# Recognizing a helix and a strand edge on a Halosimplex protein

A leucine projects from a helix of the target, in the middle of a nonpolar patch bordered by a strand rich in glutamate. The target is the halobacterial output domain-containing protein from Halosimplex, possibly a single domain of it, and its partner is a 94-residue minibinder. All structures and outcomes here are computed: a prediction, not an experiment, decides how each design fares.

Target sequence: MLSTKVSTEIAAREGVDPLQLDEPLYDVIDIGALERLVETAGGRQESELEVEFTYYGYDVVVDGSGAVTVTGGPSAAGDAAGESADQPATGR

Starting binder: SSEREAERLRAAGERVLAEWARRRGLDPDEDIEADAEVEVEDGELSLTLNGPFLDARRARLNLAIELLIDIAENRPDLFRGFRIDADGDIRRVN

Predicted complex (target, then binder):
């Protein structure tokens, strides 16, 4: 379940189907163990837990409620794409 | 109080490392050069698990997760405000 949340979110940002992700999530983190940690922490009402990792160049944070937040990404170097030369829709 | 909690966290880290080594059949006299280090910086506690088998980010991250599971199950009095960063370091604030 947690692995599906993360893979789906990363695949959407990459513009691909989750099955097209070349790097398996397990190669960066034992996602099963993380899901177990979230379940164990949540059952004790100690909700102040965050686990951060990097996947496909994105910052992924999972909190004690099981919420997944994805920020950043490998395109940081190209974030100026829509500025001087080029708006794709109204281009020159 | 922060020092007392730091000592308790270090002891928990060493317990998890010893149990992990035992599960892998490692010889504690020869094969286990593992240690739990706790640092206090500006009121923030950080816990690092060290060992030659923990040179990879993935391995450190996974063992940090196992440590927090152990704390949540066996020492819930210590479980509050934990954060594992992308390098596998464990921090606790406030």
């Amino acid at each position: 379940m947690l692995s599906t949340k993360v893979s789906t979110e990363i695949a959407a940002r990459e513009g691909v189907d989750p099955l097209q992700l070349d790097e398996p999530l397990y190669d960066v983190i034992d996602i099963g163990a993380l899901e177990r940690l979230v379940e164990t922490a949540g059952g004790r009402q100690e909700s102040e837990l965050e686990v951060e990792f990097t996947y496909y160049g994105y910052d992924v944070v999972v909190d004690g409620s099981g919420a997944v937040t994805v920020t950043g990404g490998p395109s940081a170097a190209g974030d100026a794409a829509g500025e001087s030369a080029d708006q794709p829709a109204t281009g020159r | 109080s922060s020092e007392r909690e730091a000592e308790r966290l270090r002891a928990a880290g060493e317990r998890v490392l010893a149990e992990w080594a035992r599960r892998r059949g490692l010889d504690p006299d020869e094969d286990i050069e593992a240690d739990a280090e706790v640092e206090v910086e500006d009121g923030e506690l950080s816990l690092t698990l060290n060992g030659p088998f923990l040179d990879a980010r993935r391995a450190r991250l996974n063992l940090a997760i196992e440590l927090l599971i152990d704390i949540a199950e066996n020492r819930p009095d210590l479980f509050r405000g934990f954060r594992i960063d992308a390098d596998g370091d464990i921090r606790r604030v406030n």

That leucine is target L37. At the start, the binder's second helix lies across it, while the binder's third strand pairs with the target backbone from E48 to E52. Each design is made from the best one so far, the incumbent, and compared with it. All swaps are in the binder, and residues belong to the binder unless marked as the target's.

## E73K+I84Y

Helix residue E73 forms a salt bridge with target R36. Strand residue I84 rests against target V51, and its backbone hydrogen-bonds to target E50 and E52. Predicted binding is reduced.

Y84 keeps those contacts, but K73 only grazes target T40, and I69 loses touch with target R36. The charge reversal may be responsible, though the bulky tyrosine could contribute.

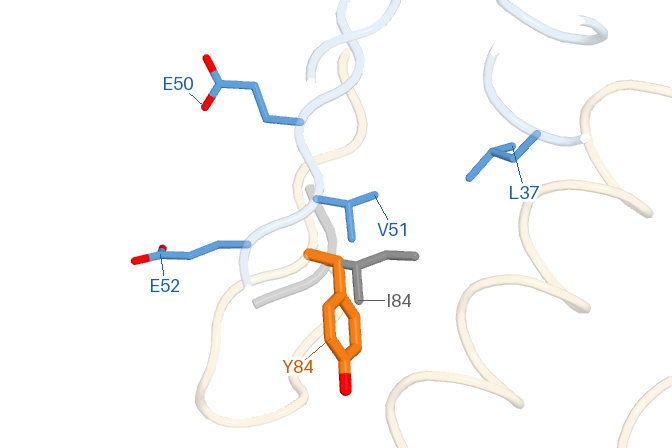
I84Y beside target L37, E50, V51 and E52, with the old side chain gray, the new one orange and target residues blue. The close-ups each come from a single predicted structure, whose polar contacts are dashed; the text goes by what most predictions agree on, which may be fewer bonds.

## A72G+A86R

A72 sits against target T40. A86, just past the strand, touches target E52 and F53 and makes a backbone hydrogen bond to the former. The pair scores above the starting design and becomes the incumbent.

R86 retains alanine's contacts and adds salt bridges to target E52 and D59, while R83 gives up its own to target E52. Since G72 loosens its contact, the arginine on this acidic surface is the likelier source of the gain.

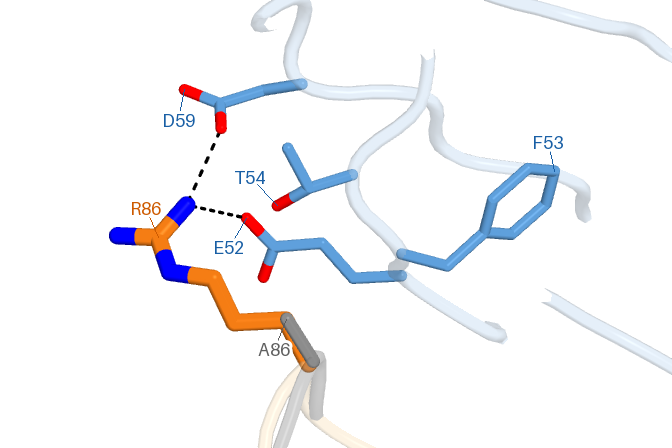
A86R with target E52, F53, T54 and D59.

## R58G+L61F+I84T+R86H

Helix residue R58 lies along target Y26, D27 and V28, hydrogen-bonding to the backbone of the first two. L61 brushes target V28, E52 and F53, I84 meets target V51, and R86 bridges target E52 and D59. The calculation strongly disfavors this design.

No reliable complex emerges. Removing R58's extensive contacts is plausibly costly, but the swaps cannot be separated.

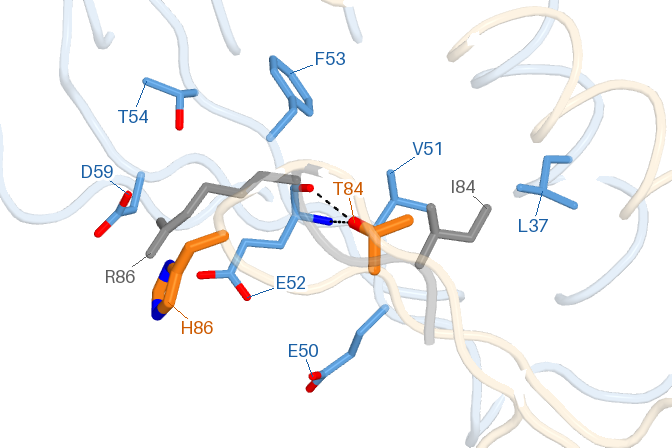
R86H and I84T with target L37, E50 to T54, and D59.

## L68A+F82Q

L68 covers target L37 from the helix, and F82 pairs through its backbone with target E48 and E50. The design is predicted to bind far more weakly.

Both new residues keep these contacts, yet F79 leaves target L37 and A41, and G81 loses its backbone bond to target E48. The two large nonpolar side chains may have been supporting the loop that carries F79.

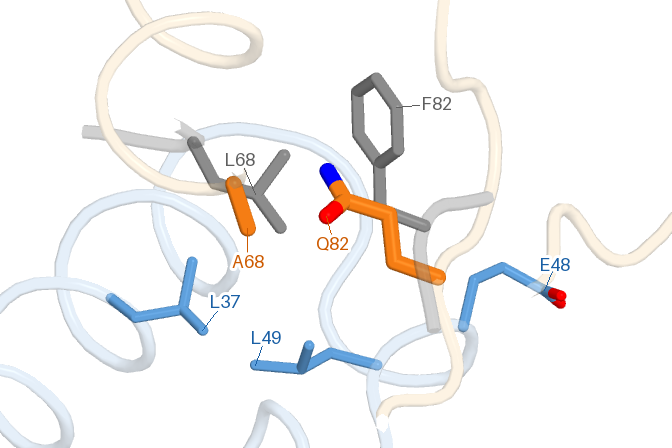
F82Q and L68A near target L37, E48 and L49.

## F82L+I84S

F82 and I84 supply backbone pairing from target E48 to E52, with I84 also touching target V51. Predicted binding is essentially unchanged, so the incumbent stays.

L82 and S84 preserve these contacts, although R86 loses its backbone bond. Strand pairing uses main-chain atoms, which probably explains the tolerance, and leucine keeps position 82 nonpolar.

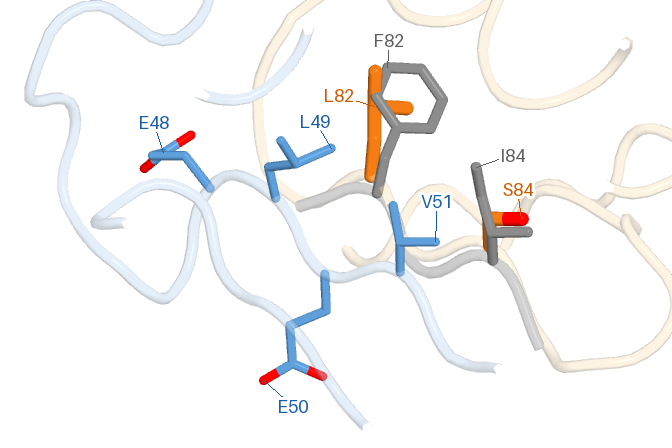
I84S and F82L beside target E48 to V51, with the old binder laid onto the new pose.

## G72A+G81N+D85N

G72 and D85 lightly touch target T40 and E52, respectively, and G81 makes a backbone bond to target E48. Predicted binding is improved, and all three swaps carry forward.

A72 again rests on target T40, N81 keeps the backbone bond, and R83 gains a hydrogen bond to the backbone of target S47. Alanine suits a helix better than glycine, and N85 removes a negative charge near a glutamate. Either could help.

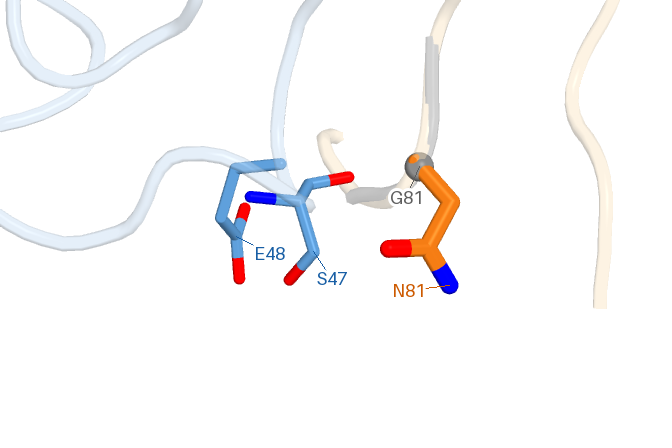
G81N with target S47 and E48.

## E30A+A56T+P76Q+V93L

These loop residues have no steady target contact in the incumbent, P76 having lost its initial contact with target R44. The calculation favors the design, making it the new incumbent.

Q76 just reaches target R44, and the others remain out of contact. The contacts do not explain the gain.

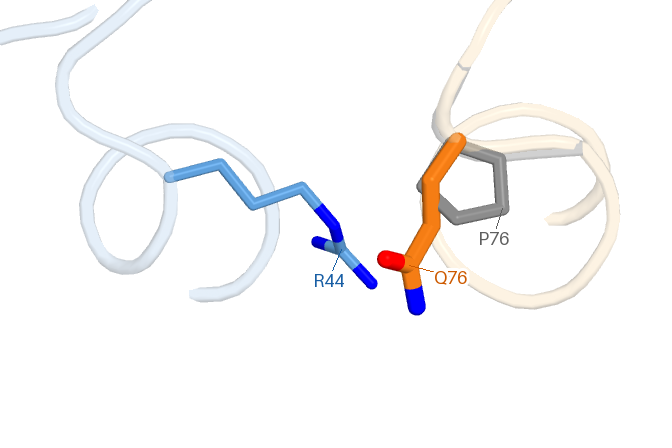
P76Q beside target R44.

## V16A+N50G+N62S+N85D

Helix residue N62 touches target D30 and hydrogen-bonds to its backbone. N85 brushes target E52, while V16 and N50 make no lasting target contact. The design scores level with the incumbent and is set aside.

S62 loses the hydrogen bond, while R58 picks up target I29 and I69 picks up target R36. Either the bond matters little or these contacts compensate.

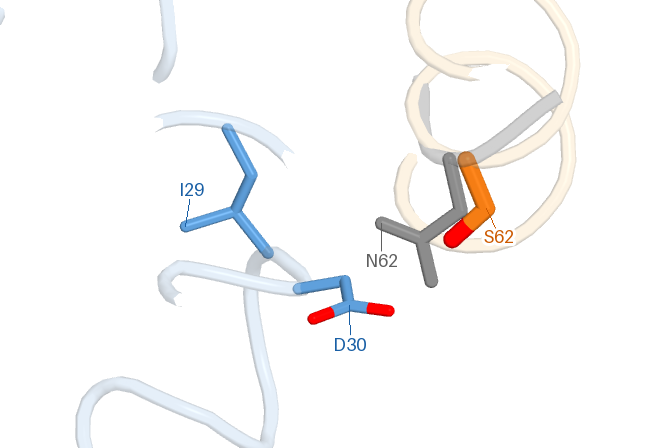
N62S with target I29 and D30.

## R58M+L68Q+E73K+R83Y

R58 binds target Y26 to V28, L68 covers target L37, E73 now only skims target T40, and R83 forms a salt bridge with target E50. Predicted binding is greatly reduced.

M58 touches target D27 and V28 but cannot donate arginine's hydrogen bonds, and Y83 trades the salt bridge for a hydrogen bond to target E52. Q68 still meets target L37, yet F79 leaves target L37, A41 and L49. Its withdrawal again accompanies the loss of L68, suggesting that the leucine supports it.

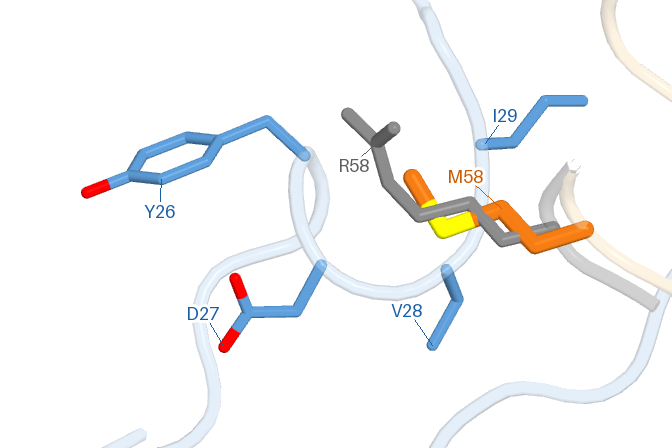
R58M with target Y26, D27, V28 and I29.

## Q76N+F79Y+N81D+R86I

Q76 grazes target R44, and F79 nestles against target L37, A41 and L49. N81 pairs with target E48, and R86 bridges target E52 and D59. This combination scores far below the incumbent.

N76 and Y79 hold no steady contact, D81 sets a negative charge beside target E48 in place of the backbone bond, and I86 makes only faint contacts. A hydroxyl in a nonpolar patch and charge repulsion are both plausible costs.

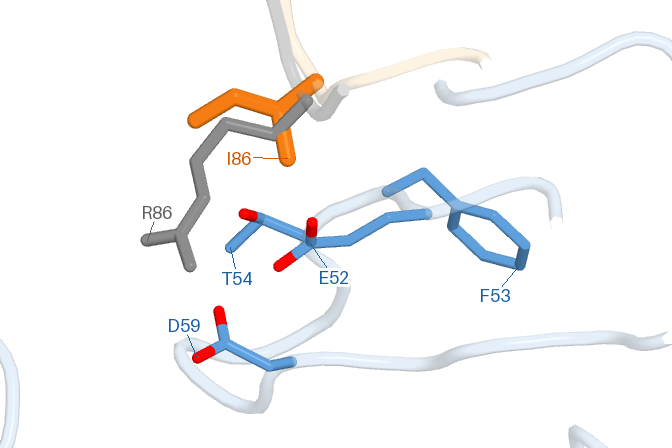
R86I near target E52, F53, T54 and D59.

## N62S+R86A

N62 hydrogen-bonds to target D30, and R86 forms salt bridges with target E52 and D59. The calculation finds little difference, and the incumbent stands.

Those side-chain bonds disappear, but A86 keeps the backbone bond and the contacts with target E52 and F53. Despite the earlier gain with A86R+A72G, the salt bridges appear dispensable here, perhaps because water competes for exposed charges.

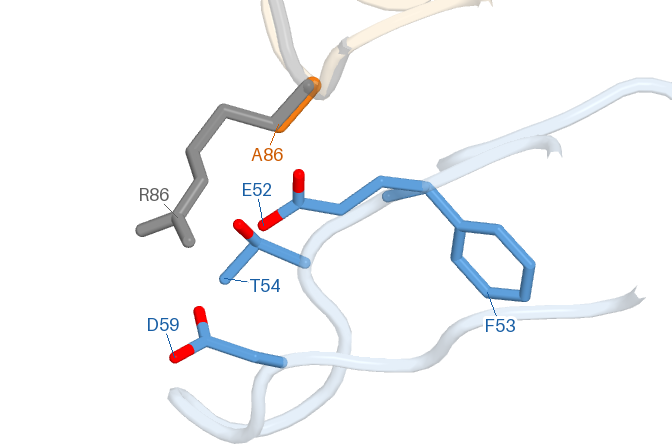
R86A with target E52, F53, T54 and D59.

## I69Q+F82Q+R86L

Helix residue I69 presses on target L37, F82 pairs with target E48 and E50, and R86 engages target E52, F53 and D59. Much weaker binding is predicted.

The binder cannot be placed with confidence. Because R86 can be spared, suspicion falls mainly on the glutamines replacing nonpolar side chains, though leucine is not cleared.

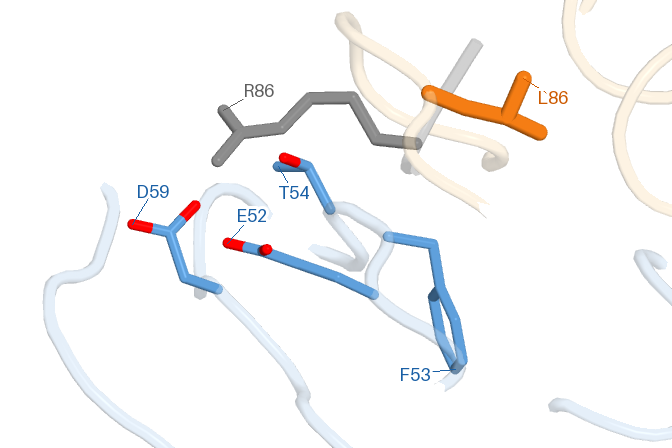
R86L with target E52, F53, T54 and D59.

## N85D+R86A

N85 lightly touches target E52, and R86 bridges that glutamate and target D59. Predicted binding holds steady, and neither swap is kept.

D85 remains marginal and A86 keeps the backbone bond. Even a more negative binder is tolerated at this spot, which argues against D85N having driven the earlier gain.

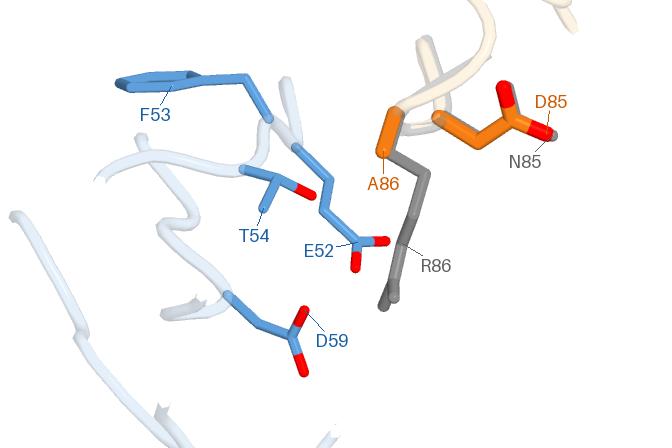
R86A and N85D beside target E52, F53, T54 and D59.

## E73Y+Q76R+R86K

E73 and Q76 skim target T40 and R44, respectively, while R86 pairs with target E52 and D59. The design scores about the same as the incumbent, which remains.

Y73 lies against target T40, and R76 hydrogen-bonds to that residue's backbone. K86 keeps the salt bridge to target D59 but loses the bonds to target E52, and F79 slips off target L49. The gains may be offset, or simply too peripheral to matter.

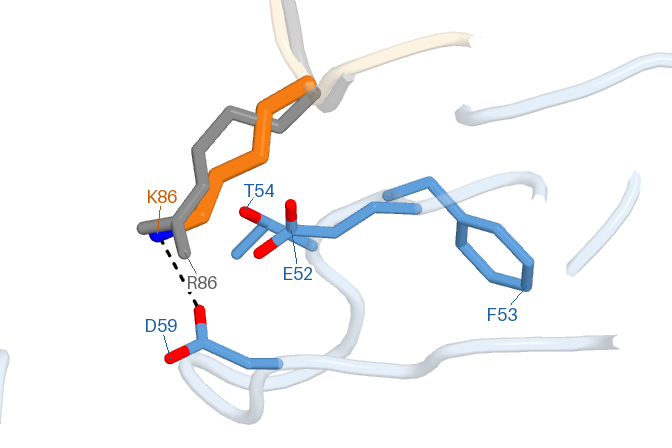
R86K with target E52, F53, T54 and D59.

## I69A+R80I+N81S+N85D

I69 contacts target L37. R80 brushes target E48, N81 makes a backbone bond to it, and N85 grazes target E52. The design is heavily disfavored by the calculation.

A69 scarcely reaches target L37, F79 loses target L37 and L49, and E66 loses a salt bridge to target R36. The backbone bond to target E48 shifts from position 81 to I80. Thinner cover over target L37 is a likely cause, alongside the rearranged loop.

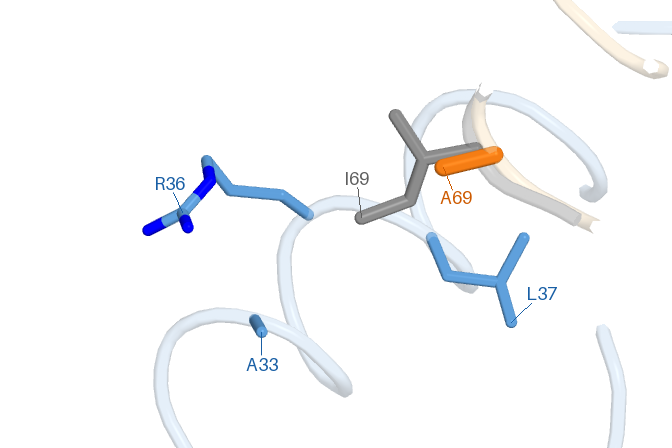
I69A with target A33, R36 and L37.

## L68D+Q76Y+F79W+F82Q

L68 and F79 share target L37, with F79 also meeting target A41 and L49. Q76 skims target R44, and F82 pairs with the target strand. Predicted binding drops sharply.

Q82 keeps its backbone bonds, but Y76 and W79 have no steady contact, and D68 places a charge against target L37. Like tyrosine, tryptophan may fit poorly at 79, although F79 itself also withdrew when L68 was replaced.

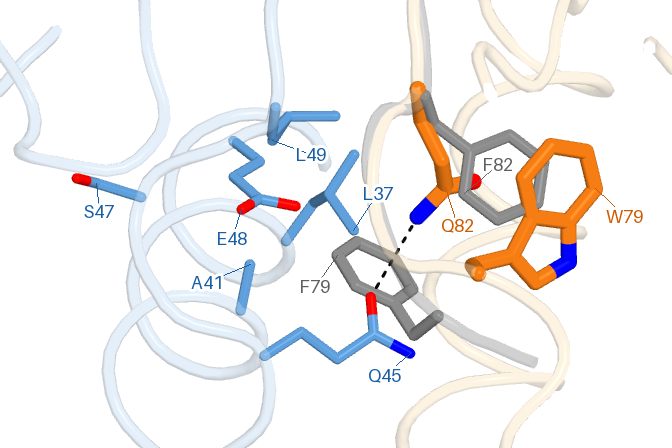
F79W and F82Q near target L37, A41, Q45, S47, E48 and L49.

## Q76P+R86A

Q76 is in slight contact with target R44, and R86 bridges target E52 and D59. Restoring the starting residues leaves predicted binding about where it was, and the incumbent is retained.

P76 grazes target R44 as well, and A86 keeps its backbone bond. Neither reverted swap seems essential on this background.

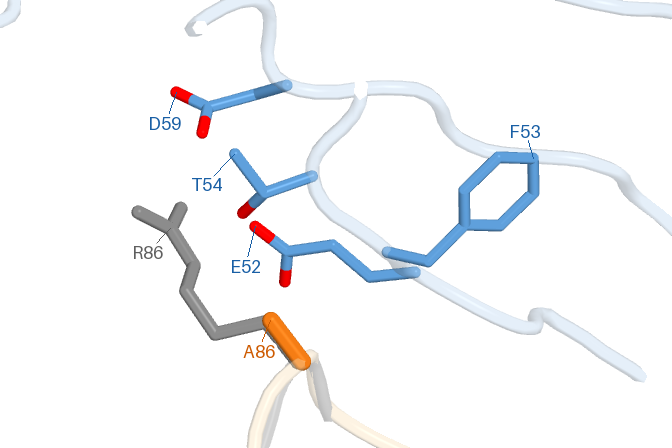
R86A alongside target E52, F53, T54 and D59.

## N62L+E73Q

N62 hydrogen-bonds to the backbone of target D30, and E73 brushes target T40. The calculation favors neither this design nor the incumbent, which stays.

L62 touches target D30 without the hydrogen bond, Q73 stays peripheral, and E66 loses its salt bridge to target R36. These polar contacts appear to contribute little, unless new contacts from R58 and I69 make up for them.

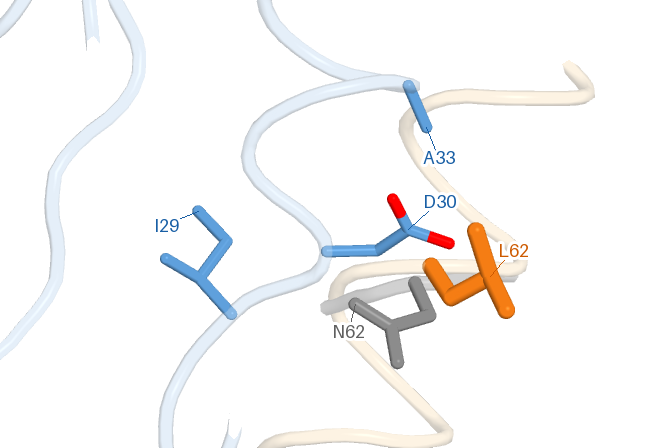
N62L with target I29, D30 and A33.

## What the target asks of a binder

The best design is the incumbent established by E30A+A56T+P76Q+V93L, which also carries G81N, D85N and A86R. It has a confidently modelled interface and is predicted to bind far more tightly than the starting design.

Final binder: SSEREAERLRAAGERVLAEWARRRGLDPDADIEADAEVEVEDGELSLTLNGPFLDTRRARLNLAIELLIDIAENRQDLFRNFRINRDGDIRRLN

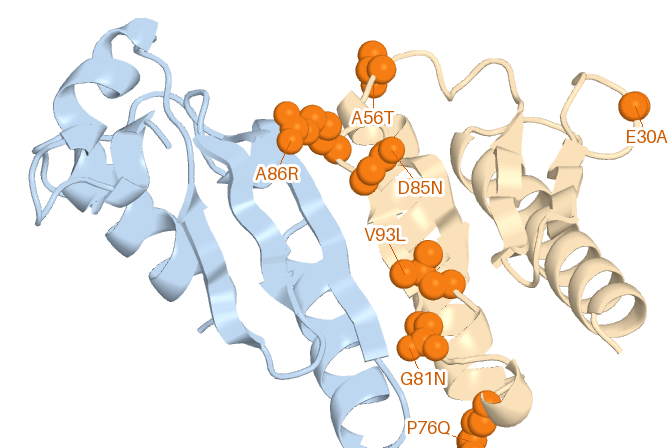
The final complex, with the target pale blue, the binder pale orange and side chains that differ from the start as orange spheres.

The predictions favor nonpolar cover over target L37 and its neighbors, supplied by I65, L68, I69 and F79, with A72 against target T40. Every design replacing L68, I69 or F79 scores far lower, as does every design replacing R58, whose side chain reaches the backbone of target Y26 and D27. All involve several swaps, so individual roles are inferred, and I65 is untested.

They also favor backbone pairing from binder positions 81 to 84 along target E48 to E52, with R83 beside target E50. Position 82 appears to need a nonpolar side chain, phenylalanine or leucine, while 84 accepts serine as well as isoleucine. Position 86 accepts arginine, lysine or alanine, and 62, 73, 76 and 85 allow some variety.

The changes to avoid, by these predictions, are small or polar side chains at 68 and 69, larger aromatics at 79, glutamine at 82 and loss of the arginine at 58. Aspartate at 81 and lysine at 73 also warrant caution.